# Substitutions in a minibinder against a Halanaerobiaceae transcriptional repressor

The target is a transcriptional repressor from Halanaerobiaceae, or possibly one domain of it.

Target sequence: MSNEYEKIINCIEGKGVRLTPQRRAVINVFIENKDQHLTAADIYDLLKVKNRSLGLATIYRTLNLLENKGVVVRRNFDSETSSYEFIINQSEHNHLICKSCGKVIEIPDLLPDNFKEIIFEQEKFHYIAHSTKVYGYCQDCQKELREEKNNNQGVN

Starting binder sequence: MSELEKKIYEVIEHVANKGDKKYYKYVKGLIEVYLPAMNKAKKAGDKEKYETLKKELMEYLESVLKQ

Predicted complex (target, then binder):
Amino acid sequence: MSNEYEKIINCIEGKGVRLTPQRRAVINVFIENKDQHLTAADIYDLLKVKNRSLGLATIYRTLNLLENKGVVVRRNFDSETSSYEFIINQSEHNHLICKSCGKVIEIPDLLPDNFKEIIFEQEKFHYIAHSTKVYGYCQDCQKELREEKNNNQGVN
Amino acid sequence: MSELEKKIYEVIEHVANKGDKKYYKYVKGLIEVYLPAMNKAKKAGDKEKYETLKKELMEYLESVLKQ
């Protein structure tokens, strides 16, 4: 086991998650599949490949617990099946979202390193995690808007 | 109507009548995890996976009715 694995496990326990064998099995799937969005069915299938069988109900219950504790984040609210992304001891997932075309650009965390300390000093609030969504217009859509404006103003 | 479909309807009504919105959402969400997975297994011809998932869902639904 790597030193990184133990750091992740300790962080998860620090969030109030008691690591039963079943919960550890689900967590290990995320650790082994970093940066992937996994559905409950994906986890079910991945565990069966390893000869570890957990029912979908157990996996679902575990995923709800992990979401509630801030270990994973749930995505795709409008689809038939939700997917989950692991967020422990990783860079926060931050997105620029184009209001015109819907393009999503992933960016690094641009908040200063001392942001948690600033929030604690100002609000006496100890936050666990953050993510940033910035809405605007991508370069391509800005260019289209400028070209549309120029065409309209050039019409005599 | 299949035995599973009747059980799902019975459970949804049972949980809705309890008035706990969080529990209702949880139970509905679990059913919505199982049904697409079962349909995918059926379309792929994976009878063992289909029957396993169906059995798991039926057992869960029965446990909800005991509450």

All structures and binding effects are computed rather than measured, and may be mistaken.

1. As long as A37M is included, the binder is predicted to outbind the starting design. On binder helix 2, alanine only grazes target A41 and L56, whereas methionine packs against both and reaches target Y44. The longer nonpolar chain probably fills vacant space, although binder Y34 stops packing against target A57. This candidate becomes the incumbent.

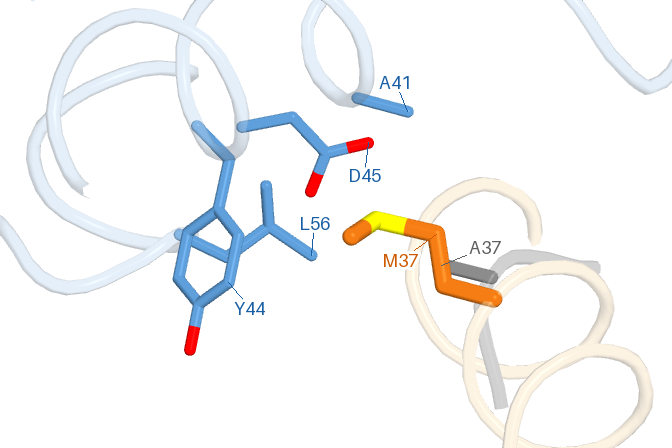
A37M beside target A41, Y44, D45 and L56, with the old side chain gray, the new one orange and target residues blue. Here and below, any dashes link polar atoms that lie close in one sampled model; the text counts only contacts that most of the models share.

2. Once E32S and M37I are introduced, the predicted interaction weakens. Binder position 32 goes from no stable contact to brushing target E80. Isoleucine retains target A41 and L56 but misses Y44, and binder Y26 loses target N64. Isoleucine's shorter reach is a plausible cause, though neither substitution is tested alone.

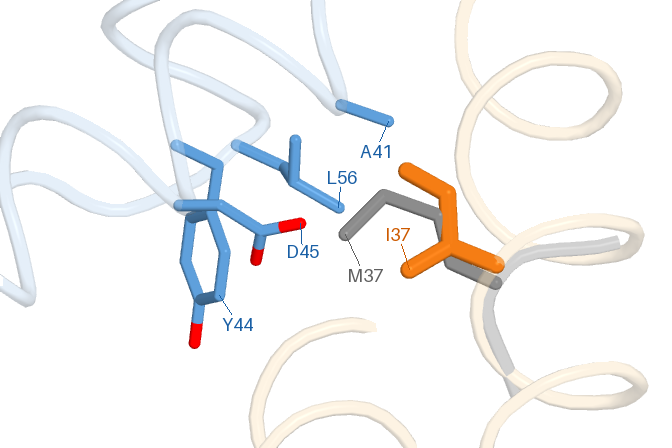
M37I with target A41, Y44, D45 and L56.

3. With L30Q and Y34W in place, the binder appears to fall far below the incumbent, and no reliable bound structure emerges. Binder L30 ordinarily rests on target A57 and Y60, while Y34 lies against target L56 and hydrogen-bonds to the A57 backbone. Added polarity at 30, added bulk at 34, or both could be responsible.

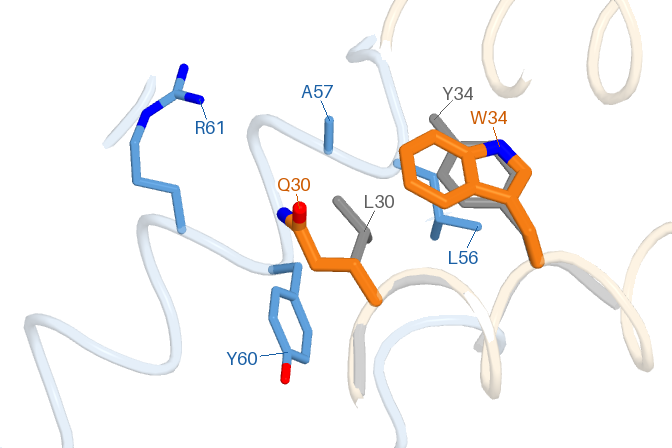
L30Q and Y34W, overlaid on the incumbent's pose, with target L56, A57, Y60 and R61.

4. The combination of Y26M and V33R seems to hurt predicted binding severely, leaving the pose uncertain. In the incumbent, binder Y26 packs against target Y60 and N64, and V33 against target L56 and Y60. The candidate both removes an aromatic ring and puts a charge on a hydrophobic patch, and these effects cannot be separated.

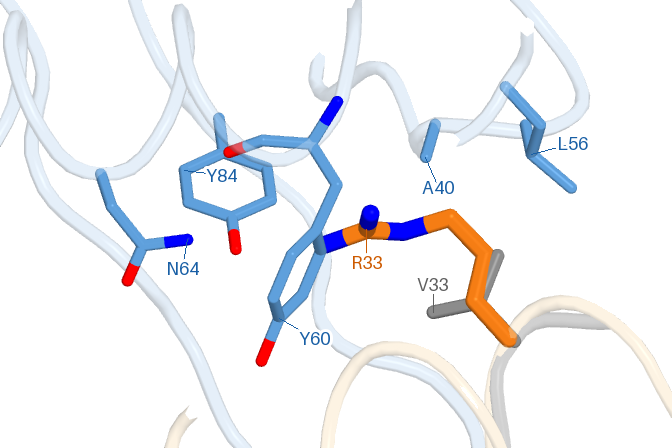
V33R, overlaid on the incumbent's pose, with target A40, L56, Y60, N64 and Y84.

5. E32K in binder helix 2 has an essentially neutral influence on predicted binding. Neither side chain makes a lasting target contact, which probably explains why charge reversal matters so little. The incumbent keeps E32.

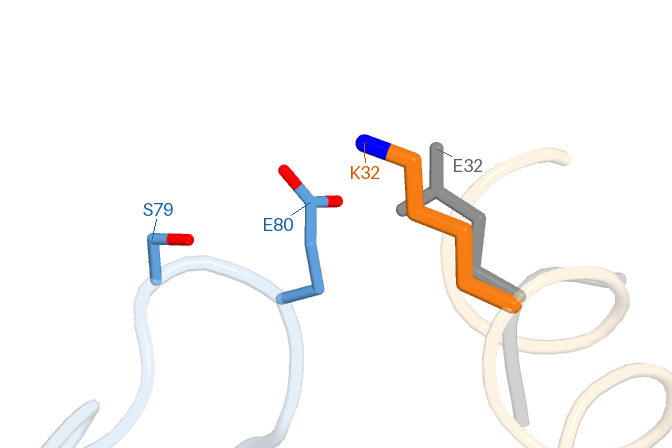
E32K with target S79 and E80.

6. As long as L53M is present, the binder is expected to underperform the incumbent. Leucine, on binder helix 3, packs against target Y44, whereas methionine meets target L56 instead. Both are hydrophobic, so the result suggests that leucine's branched shape and its contact with the ring matter.

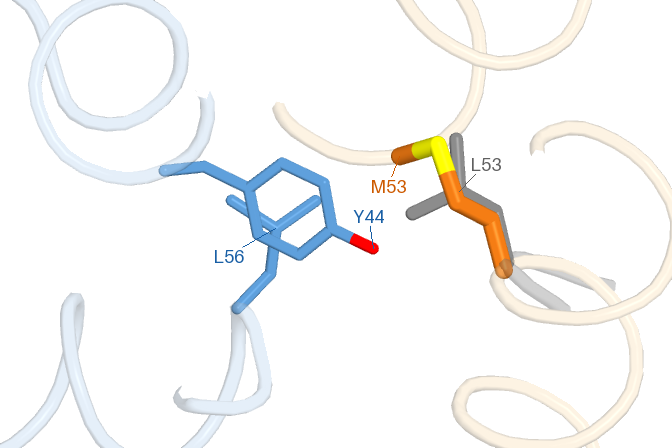
L53M with target Y44 and L56.

7. Once K25V and V33D are introduced, the modelled interaction weakens sharply, and the binder cannot be placed with confidence. Binder K25 only skims target Y60, while V33 sits against target L56 and Y60. Burying a charge at 33 is the likelier problem, as it may be with arginine, but both candidates carry a second substitution.

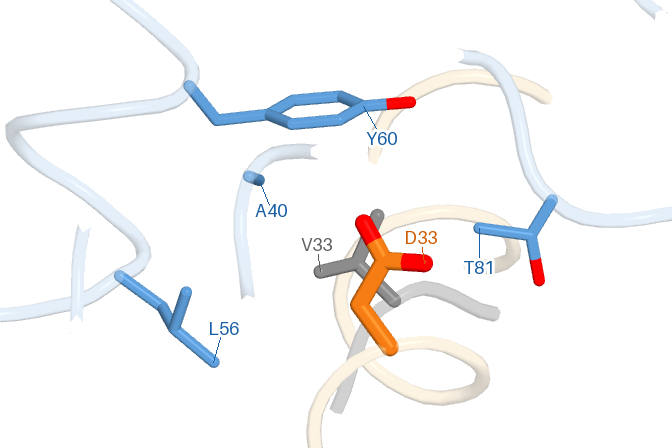
V33D with target A40, L56, Y60 and T81.

8. With E56F in place, the binder appears much weaker than the incumbent in the prediction, which yields no dependable pose. The glutamate, on binder helix 3, hydrogen-bonds to the backbone of target L56. Phenylalanine cannot make that bond and adds bulk, so this site probably needs a polar acceptor.

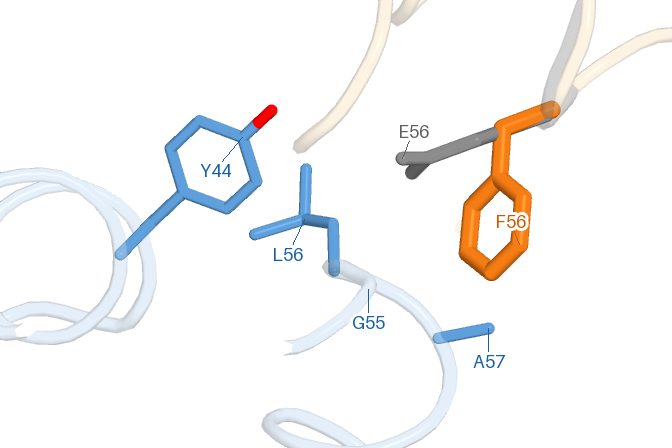
E56F, overlaid on the incumbent's pose, with target Y44, G55, L56 and A57.

9. The Y26W change seems to hurt predicted binding greatly. Tryptophan keeps tyrosine's contacts with target Y60 and N64 and adds R61, while binder Y34 loses its hydrogen bond to the target A57 backbone. The larger ring may shift the helix, but the contacts do not explain so large a decline.

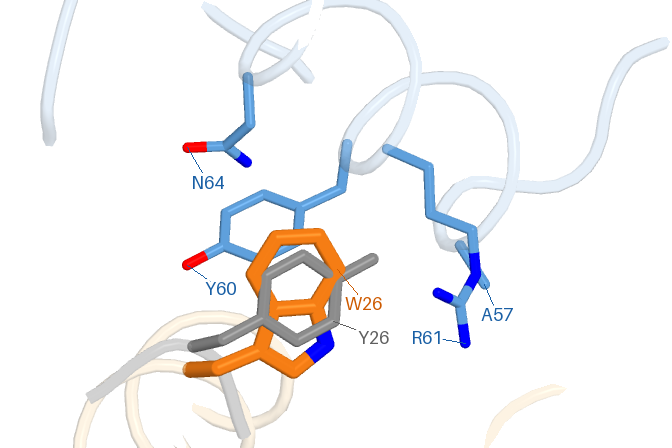
Y26W with target A57, Y60, R61 and N64.

10. Y26N within the binding region is predicted to disfavor binding. Asparagine makes only glancing contact with target Y60 and N64, where tyrosine packs closely. Binder L30 gains target L56, and the Y34 hydrogen bond disappears again. With both smaller and larger residues faring worse, tyrosine seems well sized for this site.

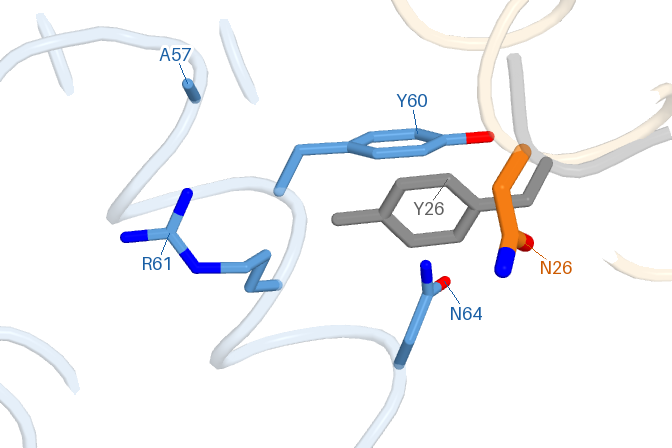
Y26N with target A57, Y60, R61 and N64.

11. As long as L30Y is included, the binder is predicted to trail the incumbent by a wide margin. Tyrosine contacts target A57 and Y60 as leucine does, but the surroundings rearrange. Binder V33 gains target A40, binder K40 replaces K49 in the salt bridge to target D45, and binder L53 leaves target Y44. The bulkier ring may push the binder out of its preferred seating.

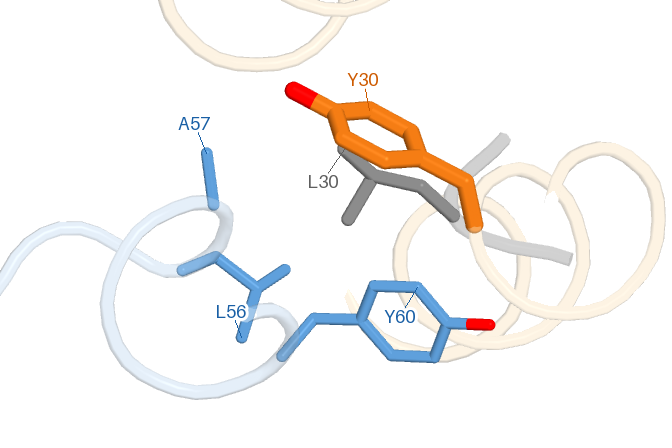
L30Y with target L56, A57 and Y60.

12. Once P36R is introduced, the computed interaction strengthens. Proline, in binder helix 2, has no persistent target contact, whereas arginine lies against target E80 and hydrogen-bonds to T81, both in a loop. Binder L30 gains target L56, and V33 loses target Y60. A long cationic chain plausibly suits this acidic loop, and removing proline may also steady the helix. This candidate becomes the incumbent.

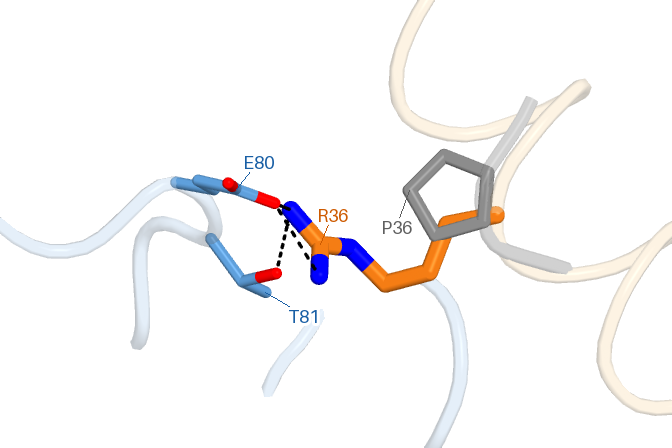
P36R with target E80 and T81.

13. With Y34E in place, the binder appears to bind far less well in the model, and its position becomes uncertain. The substitution removes the ring that covers target L56, along with the hydroxyl that bonds to the A57 backbone. A carboxylate is probably a poor partner for the leucine.

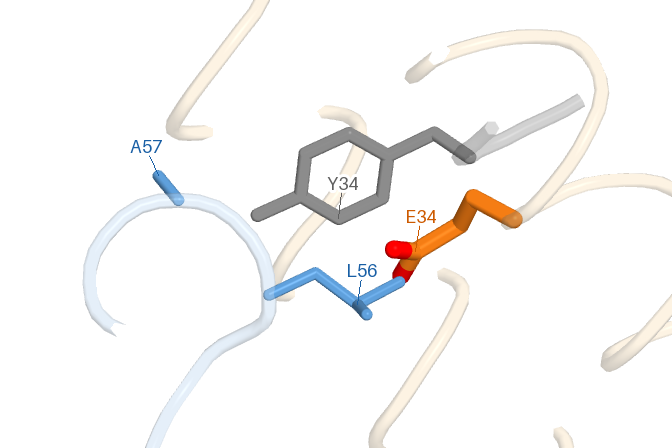
Y34E with target L56 and A57.

14. Together, V27A and Y34F seem to help predicted binding. Binder position 27 has no stable target contact before or after. Phenylalanine still packs against target L56 but gives up the hydrogen bond to A57, and binder L30 loses target L56. The hydroxyl therefore looks dispensable here, but the contacts do not explain the gain, and neither substitution can be credited alone. Both enter the incumbent.

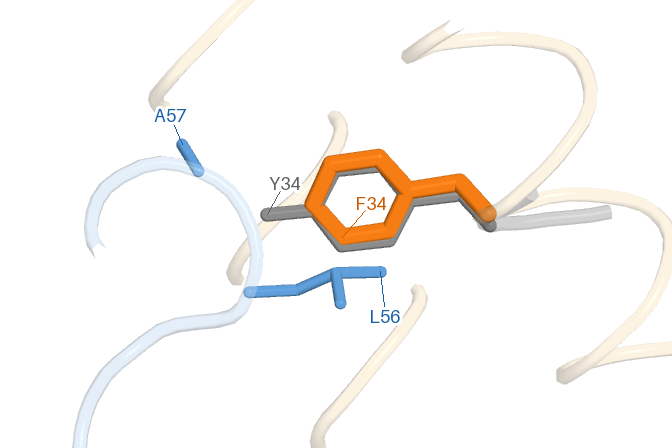
Y34F with target L56 and A57.

15. V33I within the binding region has little influence on predicted binding. Isoleucine keeps valine's contact with target L56 and adds Y60. Binder Y26 gains a backbone hydrogen bond to target Y60, and L30 regains target L56. These additions bring no clear benefit, suggesting that either branched residue suffices. V33 stays.

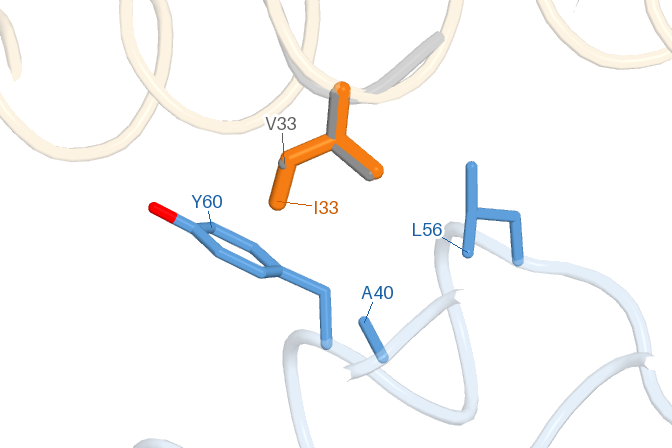
V33I with target A40, L56 and Y60.

16. As long as Y24F and E51N are included, the binder is expected to track the incumbent closely. These positions, on binder helices 2 and 3 respectively, make no sustained target contact in either form, which probably accounts for their tolerance. Neither substitution is retained.

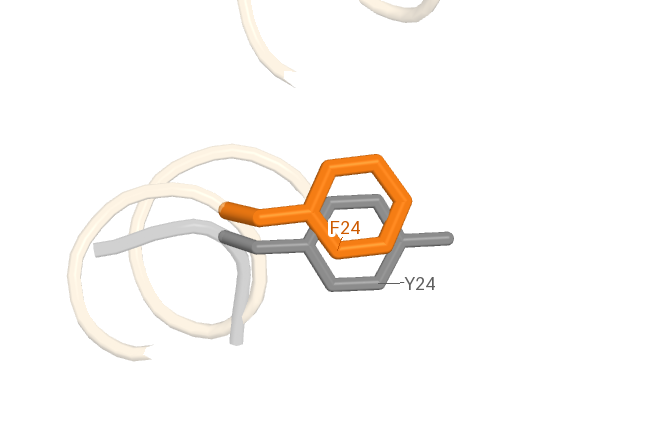
Y24F, with no target residue near enough to be drawn.

17. Once L30E and M37R are introduced, the predicted interaction weakens drastically, and no credible pose remains. Binder L30 otherwise packs against target A57 and Y60, and M37 against target A41, Y44 and L56. Each substitution puts a charge into a largely nonpolar contact, so either could be the cause.

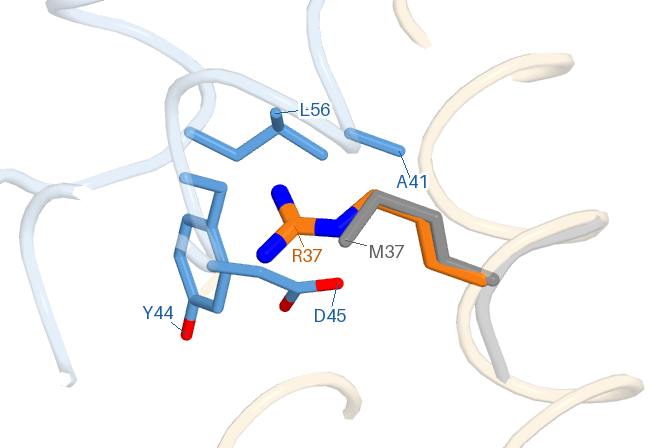
M37R, overlaid on the incumbent's pose, with target A41, Y44, D45 and L56.

The best design is candidate 14, which carries V27A, Y34F, P36R and A37M. It is predicted to bind far better than the starting design, and its interface is modelled with confidence.

Final binder sequence: MSELEKKIYEVIEHVANKGDKKYYKYAKGLIEVFLRMMNKAKKAGDKEKYETLKKELMEYLESVLKQ

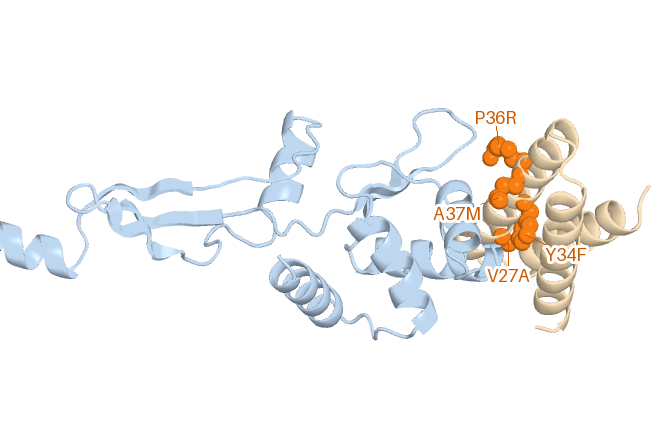
The whole final complex, with the target pale blue, the binder pale orange and side chains that differ from the start shown as orange spheres.

The predictions favor a closely fitted nonpolar face on binder helix 2. They prefer tyrosine at 26 against target Y60, R61 and N64, leucine at 30 against target A57 and Y60, and valine or isoleucine at 33 against target L56. Position 34 suits phenylalanine or tyrosine, also against target L56, and 37 suits methionine, which spans target A41, Y44 and L56. On helix 3, leucine is favored at 53 against target Y44.

Polar contacts complete the modelled interface. Binder R36 hydrogen-bonds to the target E80 backbone in the final design, and binder E56 to target Y44 and the L56 backbone. Binder K49 forms a salt bridge with target D45, though it is never varied. Binder positions 24, 32 and 51 appear tolerant.

The predictions disfavor larger rings at 26 and 30, a small polar residue at 26, methionine at 53, glutamate at 34 and phenylalanine at 56. Charges at 30, 33 and 37, glutamine at 30 and tryptophan at 34 also look unfavorable, although that evidence comes only from paired substitutions.